# Editing a minibinder against a Methanosarcina HD/PDEase domain protein

A protein surface that mixes hydrocarbon with charge poses a chemical problem: a binder must displace water from the nonpolar patches while leaving polar groups either paired or solvated. The site studied here, on an HD/PDEase domain-containing protein from Methanosarcina, was such a surface, formed mostly by helices.

Target sequence: MNSINMTIRQAIEFGTKAHADQLDDAGNNYFMAHCWQVYEIIKILYPEDFELQAASLLHDTLEYTDTTYKNLVTTFGEDVANLVREVTHERKEDDTGWYFPHLHSIRGVVLKFADRTSNLSRMEGVWDAEKIEKYIKKSKFWQSEDI

Starting binder sequence: SRKRELLEEVINYEKIMFIKFLKILLQEENEESESDYKTSEEIDDLAYELLDKLKEAGKDGDNEKAFQITKQYFDNDKTPYVIVLFHNKNFGIL

Folding the sequences together gives this model.
């Protein structure tokens, strides 16, 4: 009956609910504008890696919602939950070297680059200068020797 | 304008991040290949060489050429596929 993977269907439902009241800078639903775009990128790259695809849909749930790591483990298992945690930053204004303390896998790095690709594609003509400056400050993590 | 300058700076950081991404993947390949260990300088050279070749293939919009080029640097199909798609999405849009 359903042609989509059950894990993906569950991730869409979960992410839609978790981000239900969140808007992006253009006033669009955050899940459908950003998280979906990250998922589409990952699906192209890894059409058979359903755990990574699910993680892409959920990648901002620990960052921006009431979702906990345990919530993710319970619903999606440790692989998905760990991938989401890998791309969740622990932030200080002047954070260095441990900005992403759990990031370690190729799948996690790929997921993070997909995330940044979506941000770049949605930034031009929408984000104000202050937000772009903050994003540049966060991007300095990638220049550091900690990665 | 100020926003245009900031956008150009973002693009410059994406270039820096992409070369670091290439170096990371090449270094992981190096660590898996115990018989052909490469120095950090050699990995750097390979990363920039690959980037230059990808830029040339990107001018032609020839993704198959870009993929075949990238396959020469890795012992698997997954890593080259990812690299080519990321290059196209990050630089083909901008």

All structures were predicted, and each edit's effect on binding was estimated from the modelled interface rather than measured. The 94-residue binder met the target through its first and fourth helices. Each round edited the baseline, meaning the best design up to that point, and was compared with it.

## Round 1: Y13->N

Binder Y13, in helix 1, lay against target I136, S139, K140 and Q143. With asparagine there, the design ranked lower and was set aside. No reliable pose emerged, but the short amide probably could not cover the surface that the ring had spanned.

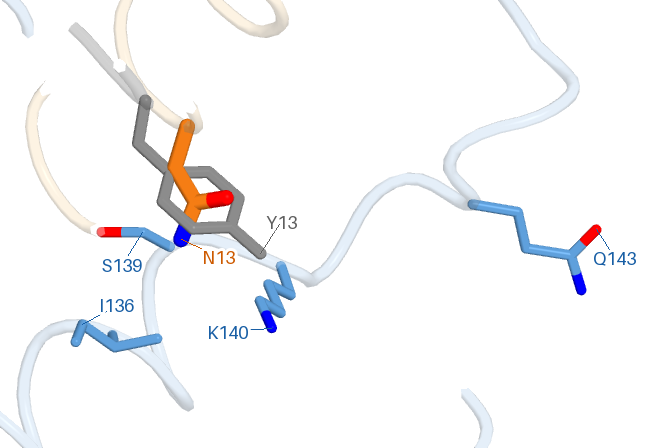
Binder edit Y13->N, with the old side chain gray, the new one orange, and target I136, S139, K140 and Q143 blue. Each close-up shows one of several predicted models, with close polar atoms joined by dashes; the discussion ignores those that don't recur across predictions.

## Round 2: V10->L and F86->M

Leucine replaced binder V10 in helix 1, which touched target M123 and I136. Methionine replaced binder F86 in helix 4, which touched target L45, V110, F113 and A114. The pair was computed to be strongly favorable and entered the baseline.

L10 kept valine's partners and added target L120 and Y135, while M86 settled against target I41, F113 and T117. Leucine's longer reach and methionine's flexibility may have improved the fit, although neither edit could be credited separately.

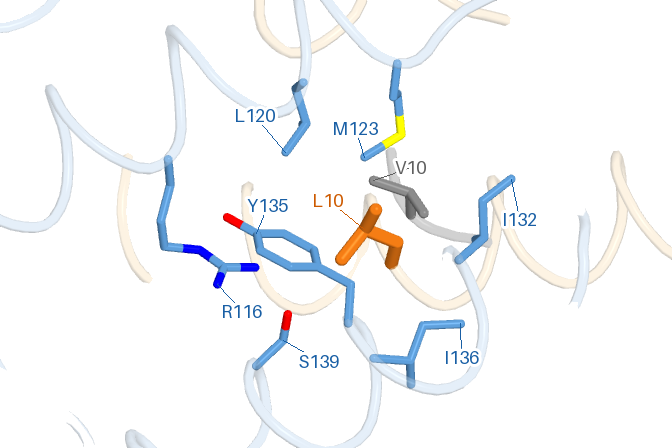
V10->L among target residues including L120, M123, Y135 and I136.

## Round 3: L6->M

Methionine was next tried at binder L6, a helix 1 residue resting on target A129, E133 and I136. The variant underperformed in silico, so leucine stayed. M6 added target I132, but binder K3 and L7 lost contact with that residue, and K3 lost its hydrogen bond to the backbone of target W127. The longer chain may have displaced its neighbors.

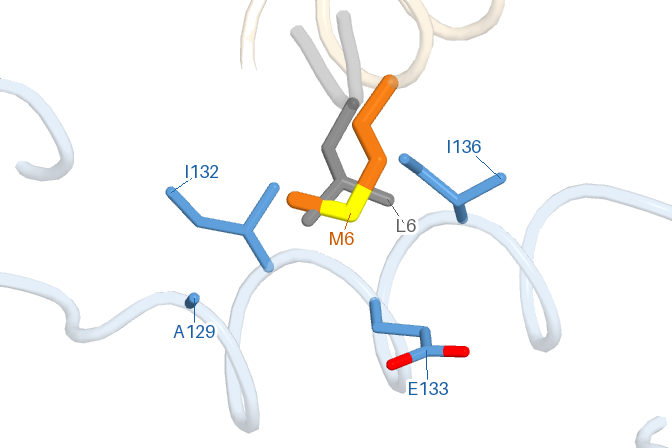
L6->M beside target A129, I132, E133 and I136.

## Round 4: L10->F and K89->R

Binder L10, in contact with target L120, M123, Y135 and I136, became phenylalanine. Binder K89, lying on target T117 and S121 from helix 4, became arginine. The design ranked far lower, and both edits were dropped.

R89 retained lysine's partners, whereas F10 touched target R116 and I136 and lost the others. This suggested that the rigid ring fitted poorly where leucine had sat, though arginine could also have contributed.

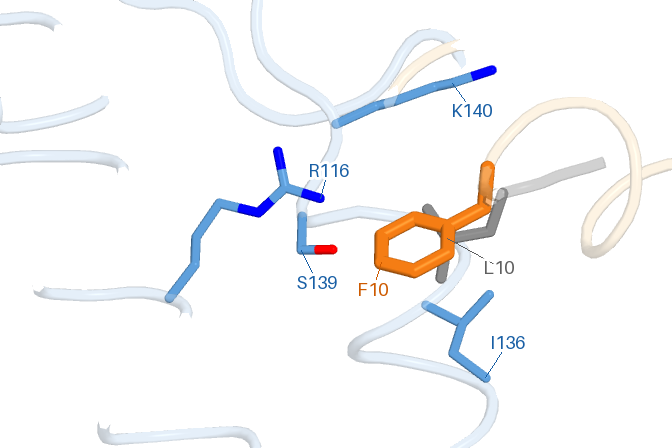
L10->F near target R116, I136, S139 and K140, with the old binder laid onto the new pose.

## Round 5: K3->F

Near the start of helix 1, binder K3 touched target I132 and hydrogen-bonded to the backbone of target W127. Phenylalanine here was predicted to be severely damaging and was not kept. The complex could not be placed with confidence, but one plausible cost was that a phenyl ring cannot donate lysine's hydrogen bond.

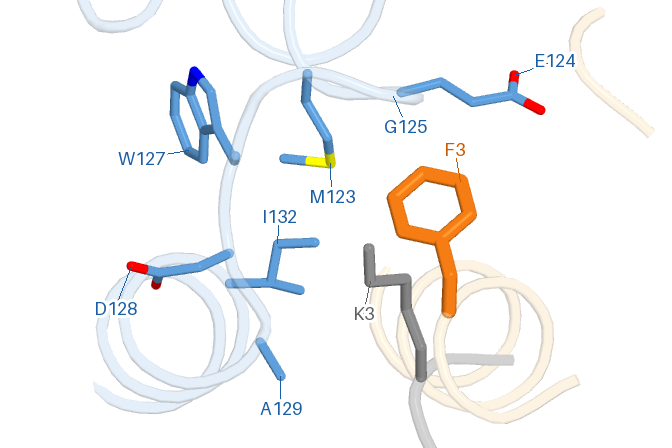
K3->F with nearby target residues, including W127 and I132.

## Round 6: F18->Y

This edit added a hydroxyl to binder F18, which leaned on target F113 from helix 1. It was predicted to be tolerated, ranking about level, and the baseline kept phenylalanine. Y18 still met target F113, presumably because the ring was preserved, although binder I93 lost contact with target L120.

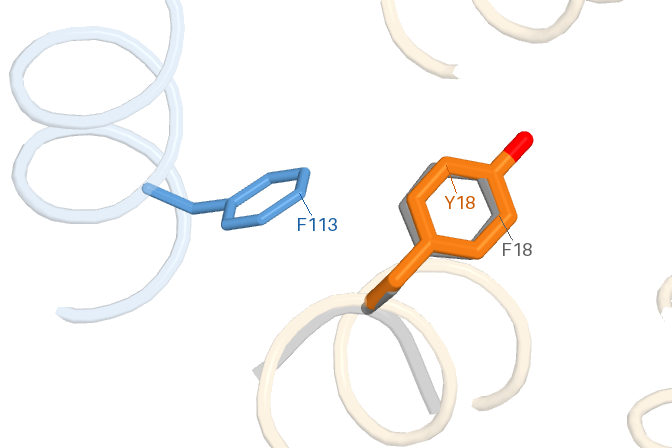
F18->Y beside target F113.

## Round 7: Y13->L and M86->Y

Leucine replaced binder Y13, which lay along target S139, K140 and Q143, and tyrosine replaced binder M86, which met target I41, F113 and T117. Together they were computed to be highly unfavorable, leaving the baseline unchanged.

L13 touched target I136 and Q143, and Y86 reached only target T117. Binder N90 also lost its hydrogen bond to that threonine and its contact with target F113. The bulky tyrosine may have unsettled helix 4, but its effect could not be separated from that of leucine.

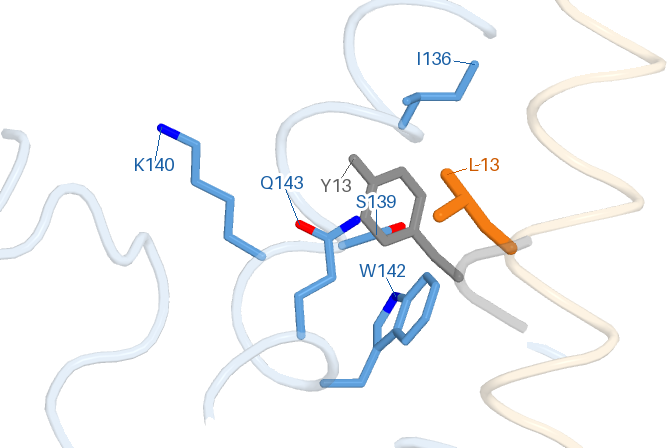
Y13->L beside target I136, S139, K140, W142 and Q143.

## Round 8: F21->K

Binder F21, in helix 1, sat against target L45 and F113. Exchanging it for lysine gave a design that ranked far lower and was discarded. There was no dependable pose to inspect, though bringing a charge against nonpolar side chains would likely cost it water without supplying a partner.

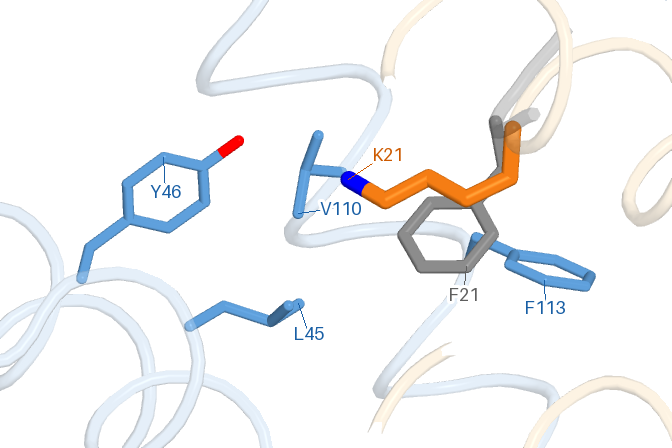
F21->K near target L45, Y46, V110 and F113, with the variant laid onto the earlier design's pose.

## Round 9: N90->Q

Glutamine lengthened binder N90, a helix 4 residue that nestled among target F113, T117 and L120 and hydrogen-bonded to the threonine. The variant underperformed badly in silico, and asparagine remained. Q90 touched only target T117, without the hydrogen bond, and binder M86 lost target I41. The extra methylene probably carried the amide out of bonding position.

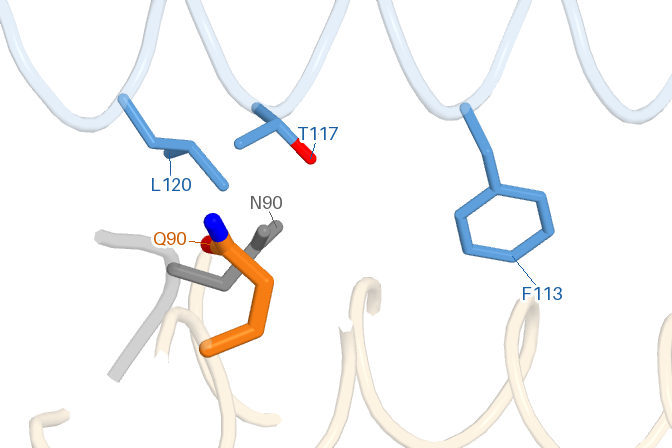
N90->Q beside target F113, T117 and L120.

## Round 10: F21->L

Binder F21, still against target L45 and F113, was changed to leucine. The edit was computed to be unfavorable and was not adopted. L21 held target F113 but lost L45. Staying nonpolar apparently cost less than introducing lysine, yet leucine seemed too small to bridge the patch.

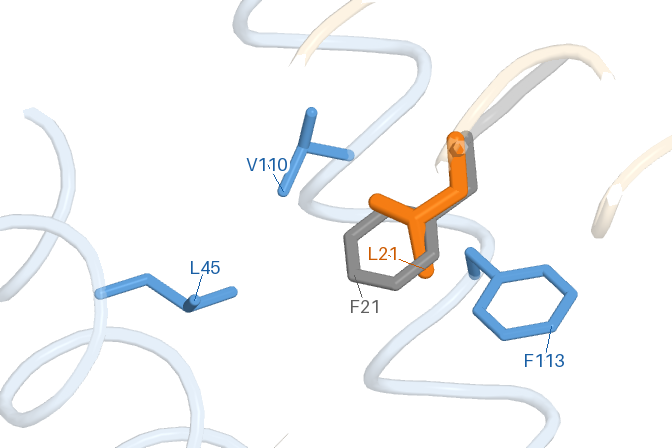
F21->L beside target L45, V110 and F113.

## Round 11: K89->I

Isoleucine took the place of binder K89, which contacted target T117 and S121. This design outperformed the baseline in silico by a wide margin and replaced it. I89 kept those partners and gained target L120. A branched hydrocarbon probably complemented that leucine better than a flexible, charged chain had.

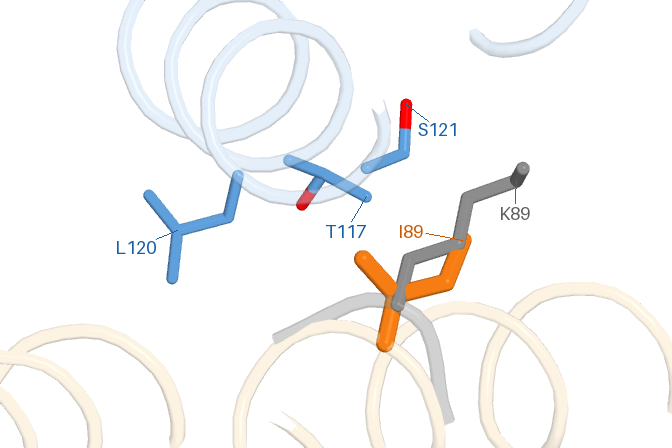
K89->I beside target T117, L120 and S121.

## Round 12: L7->P

In the new baseline, binder L7 touched target M123 and I132. Proline at this position was predicted to be very damaging, so leucine was retained. Modelling gave no trustworthy pose. Proline lacks the backbone NH used in helical hydrogen bonding and may have distorted helix 1, besides removing leucine's nonpolar bulk.

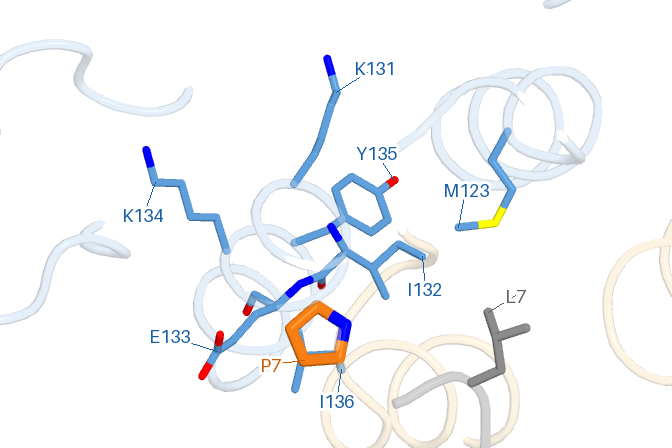
L7->P near target residues including M123 and I132, with the variant laid onto the earlier design's pose.

## Round 13: F21->K

Lysine was tried at binder F21 in the baseline carrying I89, where the ring contacted target L45, V110 and F113. The variant ranked far lower and was rejected. As in round 8, its placement was uncertain, and a charge facing a nonpolar patch remained the likely problem.

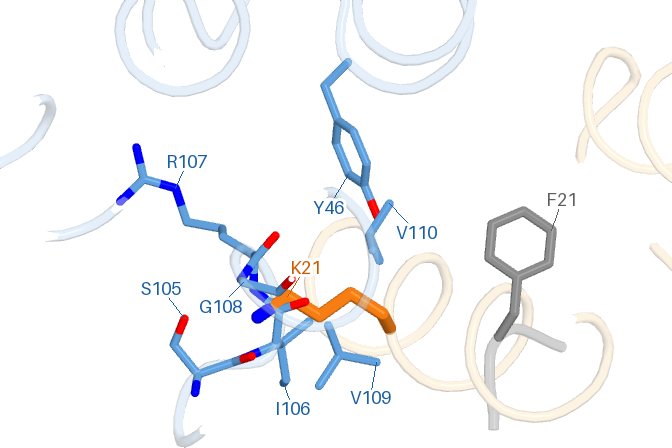
F21->K near target residues including Y46, I106, V109 and V110, with the variant laid onto the earlier design's pose.

## Round 14: F18->Y

Binder F18, resting on target F113, was changed to tyrosine in the same baseline. Although neutral in round 6, the edit was now computed to be strongly unfavorable and was dropped.

Y18 kept target F113. Elsewhere some contacts formed, while binder L7, Y13 and F21 lost target I132, S139 and L45, respectively. The local contact did not explain the difference between rounds, which may have reflected a shift in how the whole binder sat.

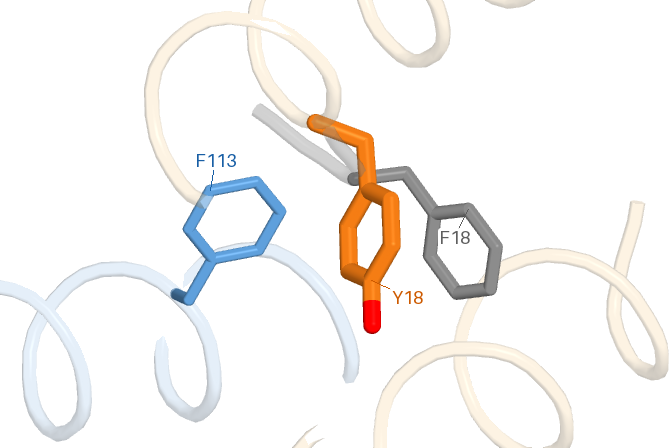
F18->Y next to target F113.

## Round 15: M17->Q

Glutamine replaced binder M17, a helix 1 residue lying among target F113, R116 and W142. The design fell far below the baseline in rank and was not kept. Q17 preserved those contacts and added hydrogen bonds to target R116 and the backbone of target S139, but binder Y13, I24 and M86 each lost some packing. The new bonds perhaps failed to repay the cost of stripping water from the amide.

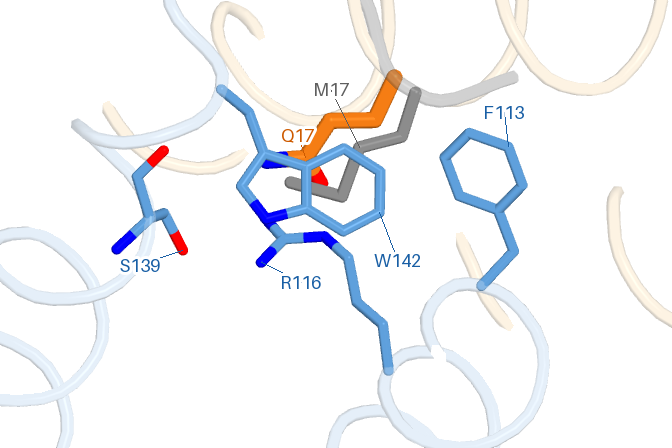
M17->Q among target F113, R116, S139 and W142.

## Round 16: M86->Q

Binder M86, which touched target I41, F113 and T117, was changed to glutamine. The edit was predicted to be highly damaging, and methionine stayed. Q86 kept target F113 and hydrogen-bonded to T117 but lost I41, while binder N90 lost target F113. A polar amide was probably a poor substitute for a thioether in these largely nonpolar surroundings.

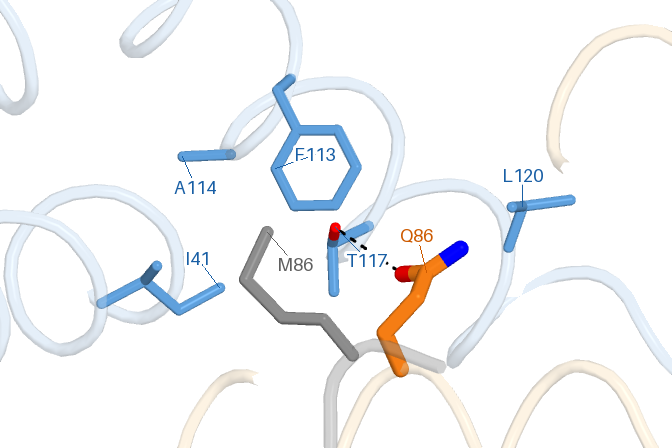
M86->Q among target I41, F113, A114, T117 and L120.

## Round 17: M17->G

Glycine removed the side chain of binder M17, which had contacted target F113, R116 and W142. The edit was predicted to be advantageous and joined the baseline.

G17 only grazed target F113 and W142. Binder M86 gained target A114, while binder L7 and I93 lost target I132 and L120, respectively. These contacts did not clearly explain the gain, especially as glycine usually destabilizes helices. Removing bulk may have let the surfaces settle together.

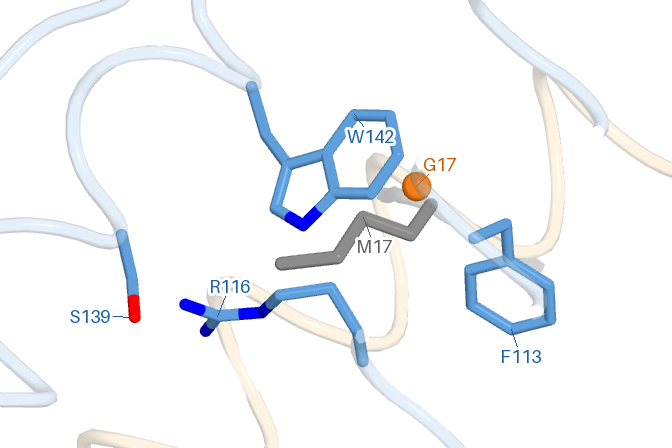
M17->G among target F113, R116, S139 and W142.

## Round 18: K78->L

Binder K78, in helix 4, lay against target I44. The leucine variant underperformed sharply in silico, so lysine was kept. L78 made no consistent contact with the target, suggesting that lysine's length, or perhaps its charge, mattered here.

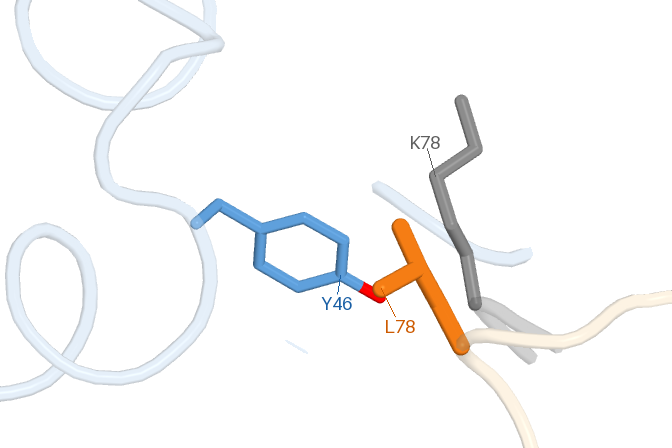
K78->L near target Y46, with the old binder laid onto the new pose.

## The design with V10->L, M17->G, F86->M and K89->I

The baseline from round 17 was the best design overall. It ranked far higher than the start, and its interface was predicted with confidence.

Final binder sequence: SRKRELLEELINYEKIGFIKFLKILLQEENEESESDYKTSEEIDDLAYELLDKLKEAGKDGDNEKAFQITKQYFDNDKTPYVIVLMHNINFGIL

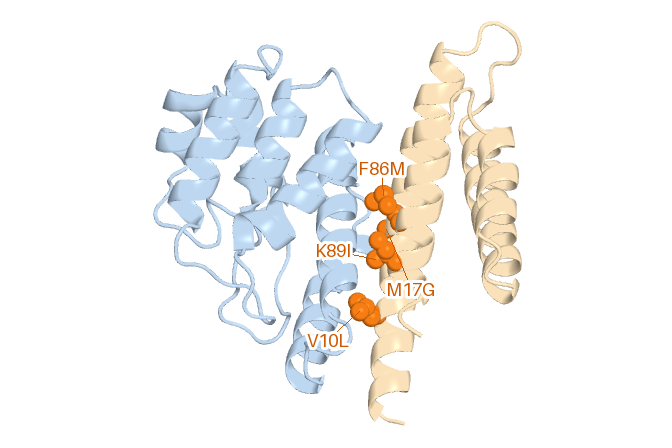
The whole final complex, with the target pale blue, the binder pale orange and the side chains that differ from the start as orange spheres.

The predictions favored a nonpolar interface with closely matched side chains. On binder helix 1, this meant leucine at position 10 against target L120, M123, Y135 and I136, leucines at 6 and 7, and aromatic rings at Y13, F18 and F21. On helix 4, it meant flexible M86 and branched I89 around target T117. The support for L10 and M86 over the starting residues came from a joint edit. At binder position 17, glycine was preferred to either longer side chain tested.

Polar residues were favored at particular places: lysines at binder positions 3 and 78, and the short amide of binder N90 bonded to target T117. Salt bridges from binder R2 to target E133 and from binder E14 to target R116 appeared in both the starting and final models but were never tested by editing.

The predictions argued against proline at binder position 7, a charge or a smaller side chain at 21, loss of the ring at 13, and tyrosine at 18 alongside I89. They also disfavored a longer amide at 90, and glutamine at 17 or 86 even when it made new hydrogen bonds.